Interviewer: The starting design is a nanobody against the bacterial enamine deaminase RidA.

The target sequence is MISTEKVAATDGTWAQVTRKGNLIFISGQVALDKAGNLVGQGDFEAQARQCLDNLVDVLKAAGGSLKDLMMITVFVKDMAQRPIFARVRDGYFRANPPASTIVEIKRLFMDEVLLEVNGIAVLD

The nanobody sequence is EVQLVESGGGLVQAGGSLRLFCAASGFTVSDYYIAWLRQAPGKRREWVALITPSGSTKYADSVKDRFTISRDNAKNTVSLQMNSLKPEDTAIYFCARSRGGFLALWGQGTQVTVSS

Modelled complex:
Amino acid sequence: MISTEKVAATDGTWAQVTRKGNLIFISGQVALDKAGNLVGQGDFEAQARQCLDNLVDVLKAAGGSLKDLMMITVFVKDMAQRPIFARVRDGYFRANPPASTIVEIKRLFMDEVLLEVNGIAVLD
Amino acid sequence: EVQLVESGGGLVQAGGSLRLFCAASGFTVSDYYIAWLRQAPGKRREWVALITPSGSTKYADSVKDRFTISRDNAKNTVSLQMNSLKPEDTAIYFCARSRGGFLALWGQGTQVTVSS
Repeated sequence: MISTEKVAATDGTWAQVTRKGNLIFISGQVALDKAGNLVGQGDFEAQARQCLDNLVDVLKAAGGSLKDLMMITVFVKDMAQRPIFARVRDGYFRANPPASTIVEIKRLFMDEVLLEVNGIAVLD
Repeated sequence: EVQLVESGGGLVQAGGSLRLFCAASGFTVSDYYIAWLRQAPGKRREWVALITPSGSTKYADSVKDRFTISRDNAKNTVSLQMNSLKPEDTAIYFCARSRGGFLALWGQGTQVTVSS
């Protein structure tokens, strides 16, 4: 099982990231730090940065990096926050933007979580 | 004042048995997924066992058939019975409460040392 101590630990019922051959599948990242505490209560921009930092860390654990990320799906509680997400995202994906979907959803796993981002990466 | 406290660690000879306890205060253990994890010297923390609110259990392959996780609702504790211990089982053992699939509340850990 691929793991890293840089992100919140799972309870063993699911994986943060999986890899088969050159394909990397990344579970939805939320704004939890490595101790499992929420970062950026009520602060969408801080949560977006933490989500993407977590995504970078699980990618690295699987042997990849942001250049290998081919697709993301972004779940937000409030679509009005999309311009903020776009600004934060552009700081991470400047050279190689992935295929992207963003949708508004009713609930995430806890009320304080404002967004979630999953993805698929392909190694050369 | 929510916390978990591990106990029951110690020194044991290979082939022996040890029972660890995880005592909860401030919440009811049967309402949550509770996991045992361990960290050997110089190694990453690894998942060991899980018990669900319904009482279902899961184990890492390395401990399956040797370790048993159980819950005592009257004492508000979760325990880990460890049989047929090997030197490779030497580690600090932690219990943790799951929230939404993530481990967020951790105990301080209890040392288990298995001598040959």

How does it sit on the target?

Designer: The structures and outcomes here are all computed predictions, not laboratory measurements. Numbering runs sequentially along each chain, with no antibody scheme. The nanobody meets target loops mainly through CDR3. Its Ser98 and Gly101 hydrogen-bond to target Asp11, its Phe102 nestles among hydrophobic side chains, and its Leu103 lies along target Ala9 to Asp11. In the framework, Arg44, Arg45 and Trp47 hydrogen-bond to target Ser3, Glu5 and Asp11 respectively, and Trp106 rests on target Ala9.

Interviewer: The first step is p.Ser98Gln/p.Phe102Ile. What happens?

Designer: Ser98 bonds to target Asp11, while Phe102 contacts target Ala8, Trp14, Val30, Leu32 and Phe109. The variant is expected to be a much weaker binder, so the starting design remains the current lead. No reliable binding arrangement emerges. Either lengthening the serine or losing the ring could be responsible.

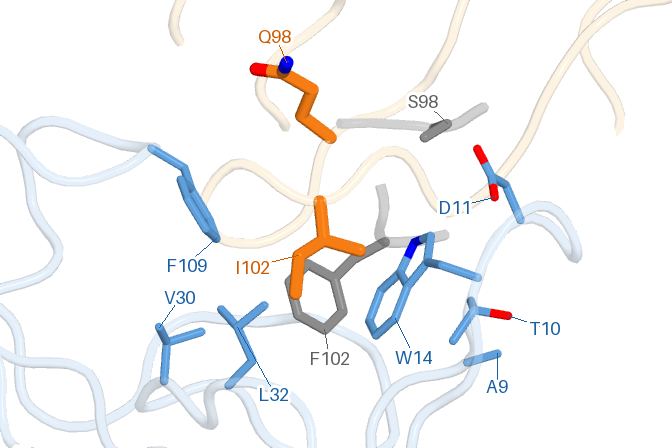
The p.Ser98Gln/p.Phe102Ile sites near target Asp11, Trp14 and Phe109, with old side chains gray, new ones orange and target residues blue. The close-ups each come from a single predicted structure, whose polar contacts are dashed; the text goes by what most predictions agree on, which may be fewer bonds.

Interviewer: What about p.Arg99Glu/p.Ala104Thr?

Designer: Both are in CDR3. Arg99 rests on target Met110, and Ala104 grazes target Ala35 and Gly36. This design is expected to be a stronger binder and becomes the current lead. Glu99 only brushes target Phe109, while Thr104 settles against target Gly36. Threonine's extra bulk may fill a gap, but the charge reversal at 99 could also contribute.

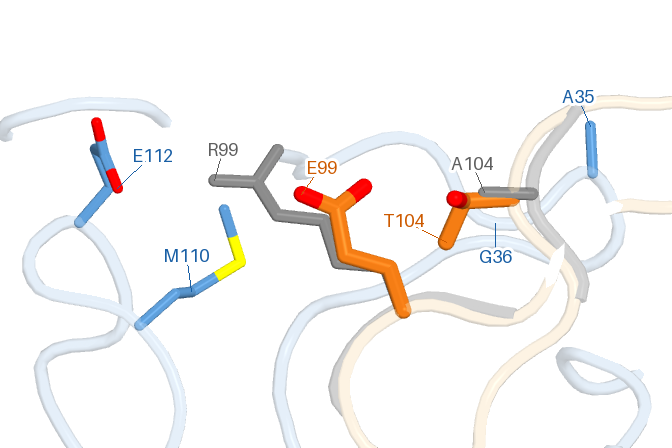
The p.Arg99Glu/p.Ala104Thr sites with target Ala35, Gly36, Met110 and Glu112.

Interviewer: How does p.Gly101Leu fare?

Designer: Gly101 uses its backbone to hydrogen-bond with target Trp14 and the backbone of target Asp11. With leucine, a far weaker binder is expected, and the mutation is dropped. The nanobody can no longer be placed with confidence. Glycine has no side chain, which probably lets the loop bend and approach closely enough to make those bonds.

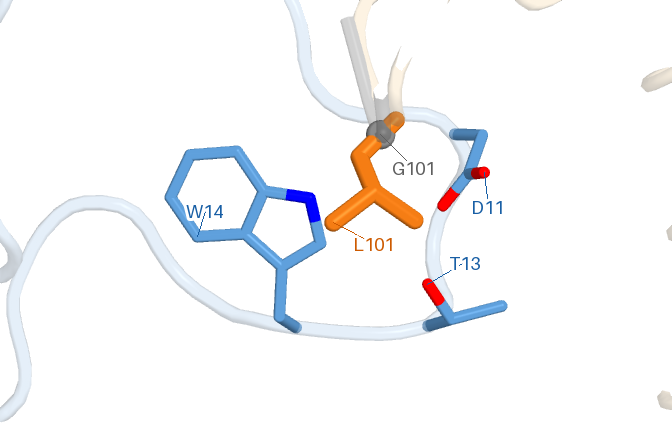
A close-up of p.Gly101Leu beside target Asp11, Thr13 and Trp14.

Interviewer: And p.Thr104Ile?

Designer: Thr104 sits against target Gly36. The variant is expected to be about as strong a binder as the current lead, so threonine stays. Isoleucine touches the same glycine. Both residues branch close to the backbone, which suggests that the contact depends on shape and does not need threonine's hydroxyl.

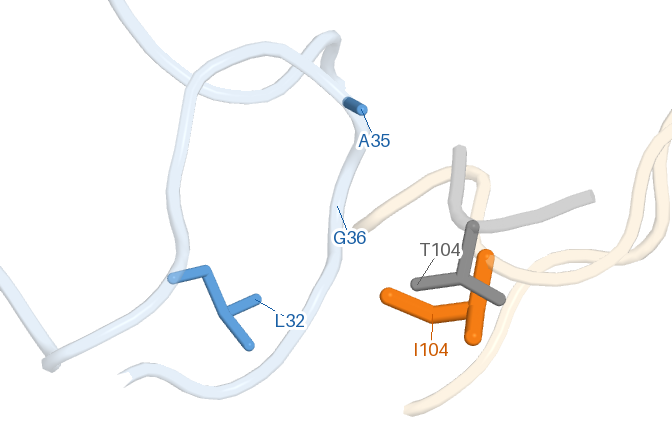
The p.Thr104Ile mutation near target Leu32, Ala35 and Gly36.

Interviewer: What does p.Phe102Ser do?

Designer: It replaces the ring lying among target Trp14, Val30, Leu32 and Phe109. The result is expected to be a much weaker binder, and phenylalanine is kept. There is no dependable structure to inspect, but a small polar serine would presumably leave that hydrophobic patch uncovered.

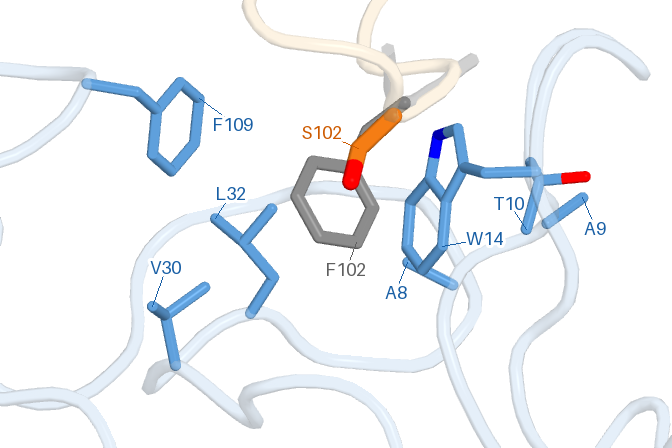
The p.Phe102Ser site among target Ala8, Trp14, Val30, Leu32 and Phe109.

Interviewer: The next step is p.Ser98Leu/p.Leu103Val. How does it compare?

Designer: Ser98 bonds to target Asp11. Leu103 makes a backbone-to-backbone hydrogen bond with target Ala9 and lies against target Ala9, Thr10 and Asp11. A far weaker binder is expected, so neither mutation is retained. The new contacts are uncertain. Leucine's side chain cannot hydrogen-bond as serine's does, and valine shortens the reach at 103, so either might be costly.

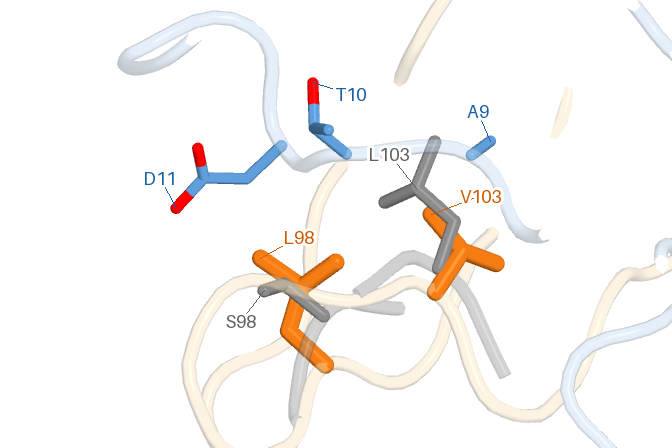
The p.Ser98Leu/p.Leu103Val pair alongside target Ala9, Thr10 and Asp11.

Interviewer: What follows from p.Ala35Asn/p.Gly101Tyr?

Designer: The nanobody's own Ala35, in CDR1, just reaches target Asp11, and Gly101 bonds to target Asp11 and Trp14. This variant is expected to be a much weaker binder and is set aside. It has no convincing fit to the target. A tyrosine ring may crowd the loop's close approach, though the asparagine's share is unknown.

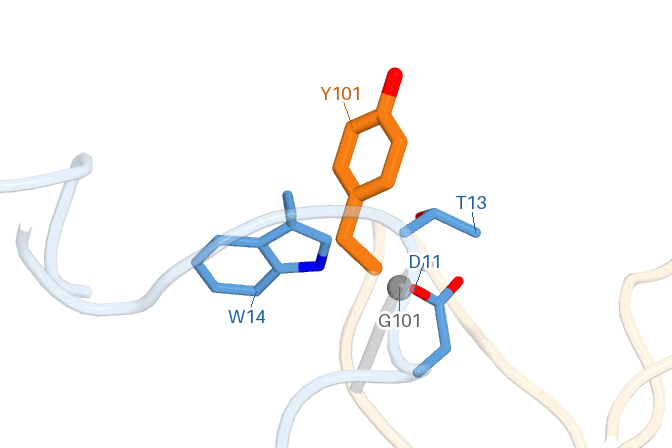
The p.Gly101Tyr mutation with target Asp11, Thr13 and Trp14.

Interviewer: And p.Leu103Met?

Designer: Leu103 covers the target stretch from Ala9 to Asp11. With methionine, the design is expected to be a far weaker binder, so leucine stays. No trustworthy contacts are available to explain it. Since methionine is also hydrophobic and similar in size, leucine's branched shape may be what matters.

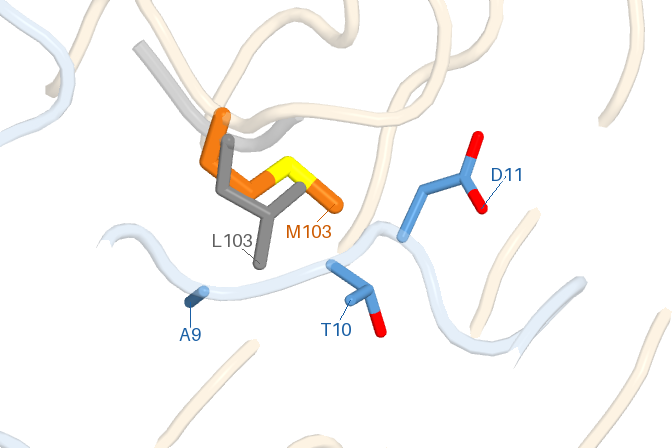
A view of p.Leu103Met beside target Ala9, Thr10 and Asp11.

Interviewer: How about p.Gly101Arg/p.Thr104Glu?

Designer: Gly101 bonds to target Asp11 and Trp14, and Thr104 meets target Gly36. The pair is expected to give a much weaker binder, leaving the current lead unchanged. How it would sit is unclear. Arginine may be too large for glycine's place, and glutamate may bring an unwelcome charge to a close contact.

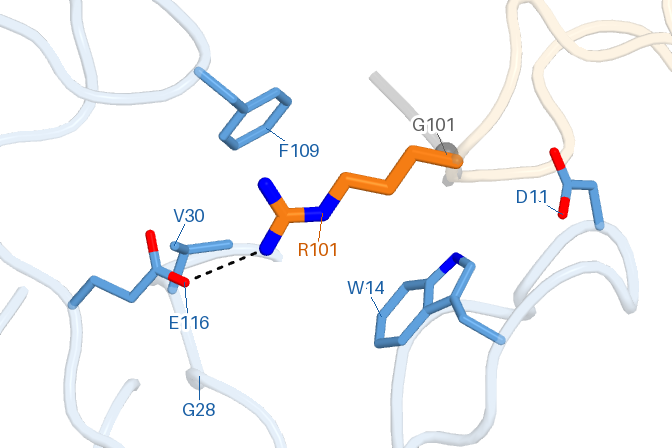
The p.Gly101Arg mutation amid target Asp11, Trp14, Val30, Phe109 and Glu116.

Interviewer: What is the prediction for p.Leu103Asn?

Designer: Leu103 pairs its backbone with target Ala9 and also touches target Thr10 and Asp11. A much weaker binder is expected, and the mutation is not kept. The complex has no well-defined arrangement. Asparagine is roughly leucine-shaped but polar, so together with methionine it suggests that this position needs both shape and hydrophobicity.

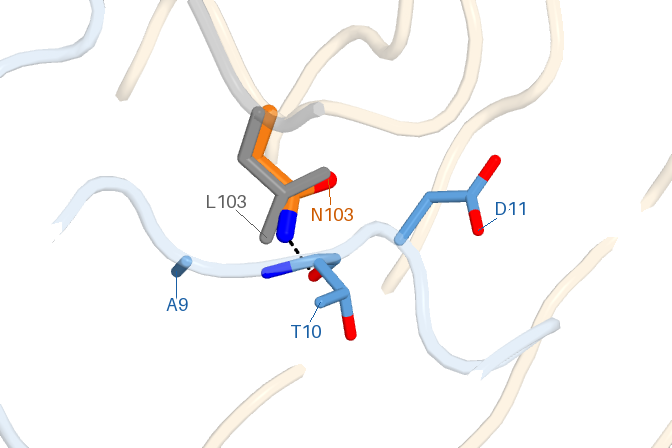
The p.Leu103Asn site next to target Ala9, Thr10 and Asp11.

Interviewer: Where does p.Phe102His/p.Leu103Phe take the design?

Designer: Phe102 occupies the patch around target Trp14, and Leu103 lies along target Ala9 to Asp11. This is expected to be a far weaker binder, so both original residues remain. Its placement is unresolved. Histidine offers a smaller, more polar ring, and phenylalanine may be too bulky at 103, but their effects cannot be separated.

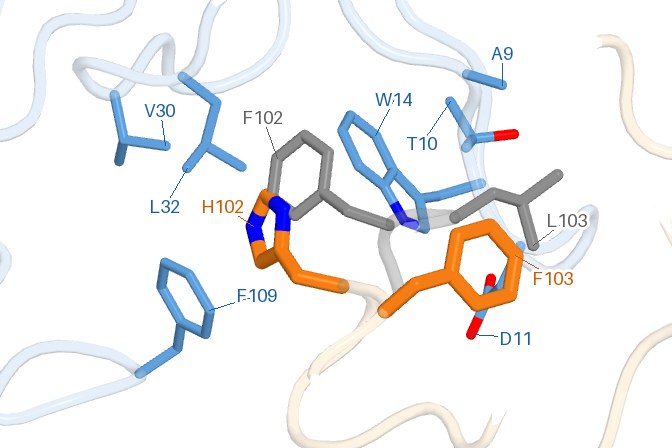
The p.Phe102His/p.Leu103Phe pair with target Ala9, Asp11, Trp14, Leu32 and Phe109.

Interviewer: And p.Gly101Thr/p.Leu103Met?

Designer: Gly101 and Leu103 bond to the target backbone at Asp11 and Ala9 respectively. The combination is expected to be a much weaker binder and is discarded. It yields no credible binding geometry. Methionine alone already brings a large predicted loss, so this step says little about threonine.

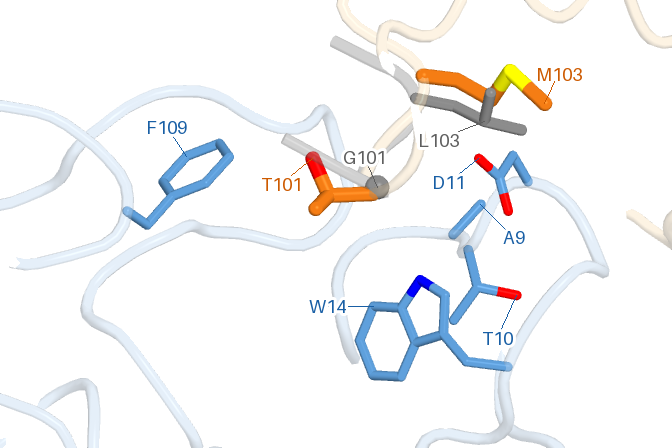
The p.Gly101Thr/p.Leu103Met sites near target Ala9, Asp11, Trp14 and Phe109.

Interviewer: What comes of p.Glu99Tyr/p.Gly101Lys?

Designer: Glu99 lightly touches target Phe109, while Gly101 bonds to target Asp11 and Trp14. The current lead holds, because this variant is expected to be a far weaker binder. Its contacts cannot be assigned reliably. Given the leucine result at 101, losing glycine is the likelier cause, although tyrosine is not tested alone.

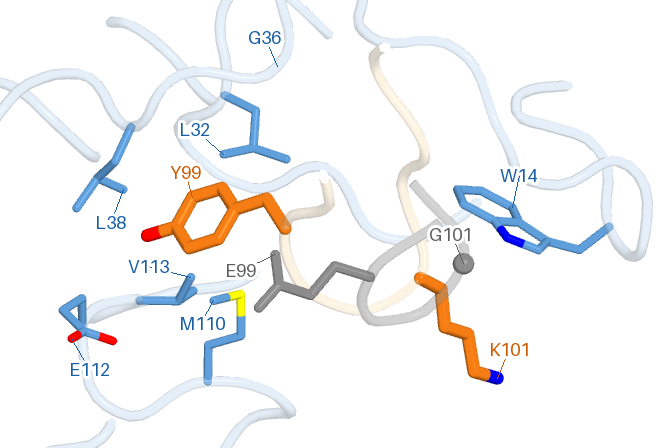
A close-up of p.Glu99Tyr/p.Gly101Lys with target Trp14, Leu32, Met110 and Glu112.

Interviewer: How does p.Tyr33Asn fare?

Designer: Tyr33, in CDR1, leans on target Thr13. With asparagine, the design is expected to be a stronger binder, and it becomes the current lead. Asn33 hydrogen-bonds to target Asp11 instead. An amide is a good donor for an aspartate, so giving Asp11 another polar partner plausibly outweighs the lost ring contact.

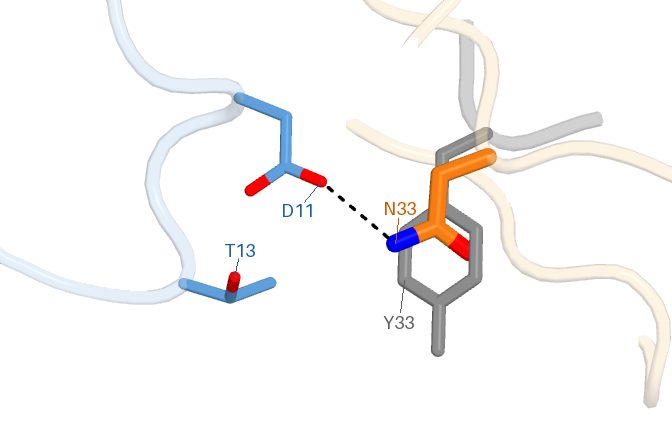
The p.Tyr33Asn mutation beside target Asp11 and Thr13.

Interviewer: What about p.Ala35Ser/p.Gly101Asp?

Designer: Nanobody Ala35 skims target Asp11, whose backbone bonds to nanobody Gly101. A much weaker binder is expected, and neither mutation goes forward. No clear bound structure results. Aspartate at 101 could crowd the loop and repel target Asp11, while the serine's effect remains unknown.

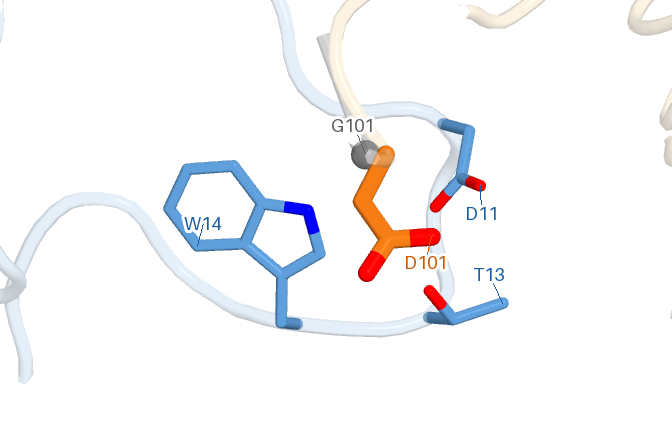
The p.Gly101Asp mutation near target Asp11, Thr13 and Trp14.

Interviewer: And p.Ser98Asn?

Designer: Ser98 both touches and hydrogen-bonds to target Asp11. The variant is expected to be a far weaker binder, so serine is retained. The new geometry is uncertain. Asparagine can donate hydrogen bonds too, but like glutamine and leucine it is larger than serine, which points to limited room here.

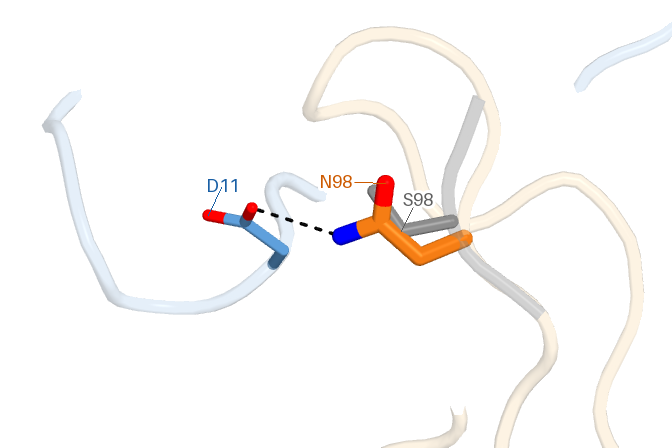
A view of p.Ser98Asn with target Asp11.

Interviewer: What does p.Leu50Ile change?

Designer: Leu50, in CDR2, rests against target Asp11. The isoleucine version is expected to be a weaker binder and is not adopted. Ile50 still touches the same aspartate, so the contacts do not explain the loss. Branching nearer the backbone may simply fit less well.

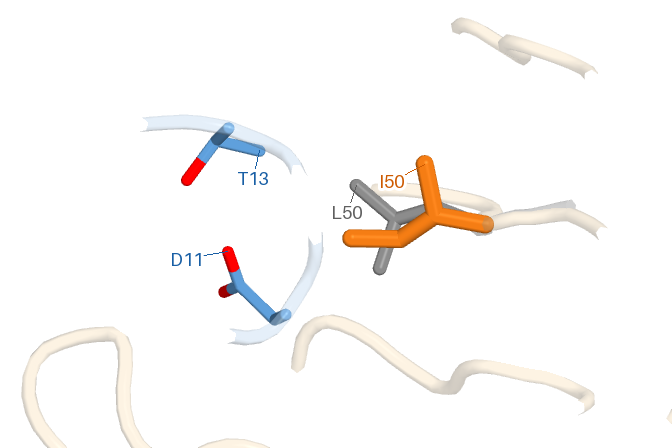
The p.Leu50Ile site with target Asp11 and Thr13.

Interviewer: How does p.Ser54Asp/p.Glu99Gln compare?

Designer: Ser54, in CDR2, has no lasting contact with the target, and Glu99 only grazes target Phe109. This design is expected to be a stronger binder and takes over as the current lead. Asp54 makes no consistent contact either, while Gln99 now lies against target Phe109. A neutral amide may suit that aromatic surface better than a charged group, though an indirect contribution from Asp54 is possible.

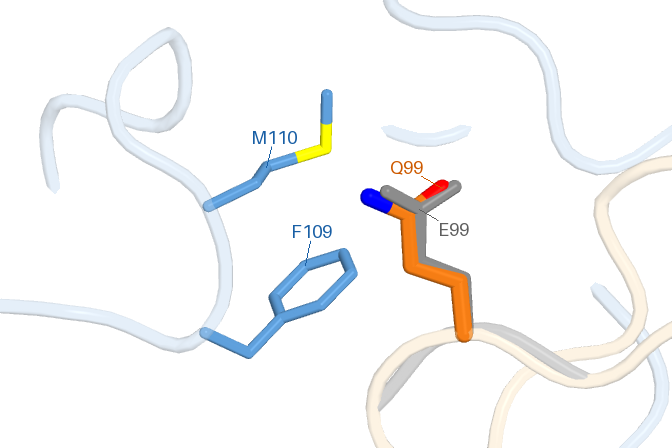
The p.Glu99Gln mutation beside target Phe109 and Met110.

Interviewer: Which design is best overall?

Designer: That one, which carries p.Tyr33Asn/p.Ser54Asp/p.Arg99Gln/p.Ala104Thr relative to the start. It is expected to be a much stronger binder than the starting nanobody, with moderate confidence in the predicted interface.

Its sequence is EVQLVESGGGLVQAGGSLRLFCAASGFTVSDYNIAWLRQAPGKRREWVALITPDGSTKYADSVKDRFTISRDNAKNTVSLQMNSLKPEDTAIYFCARSQGGFLTLWGQGTQVTVSS

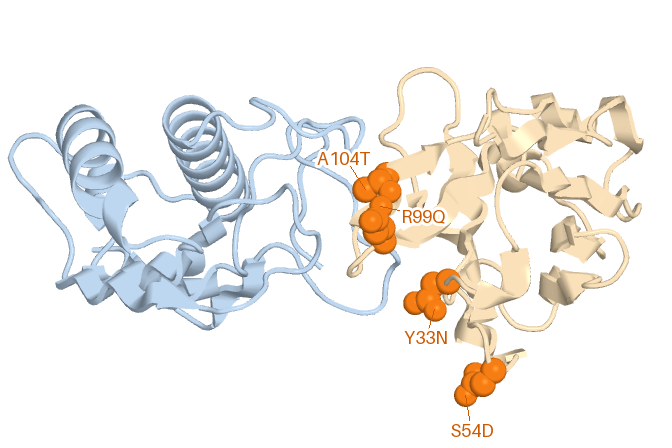
The whole final complex, with the target pale blue, the nanobody pale orange and side chains that differ from the start as orange spheres.

Interviewer: So what does this target want from a binder?

Designer: The predictions favor an intact CDR3 core: a small hydrogen-bonding serine at 98, glycine at 101 for a close backbone approach, phenylalanine at 102 for the hydrophobic patch around target Trp14, and leucine at 103 along target Ala9 to Asp11. They also favor surrounding target Asp11 with nanobody Asn33, Trp47 and Leu50, while the framework's Arg44, Arg45 and Trp106 hold the neighboring loop residues.

The predicted gains lie around that core. Asparagine at 33 helps on its own, whereas glutamine at 99 and threonine at 104 each make closer contact in an improved pair, and isoleucine serves about equally at 104. The changes to avoid are enlarging 98, adding a side chain at 101, removing the ring at 102, and replacing leucine at 103 or 50, even with a close chemical relative.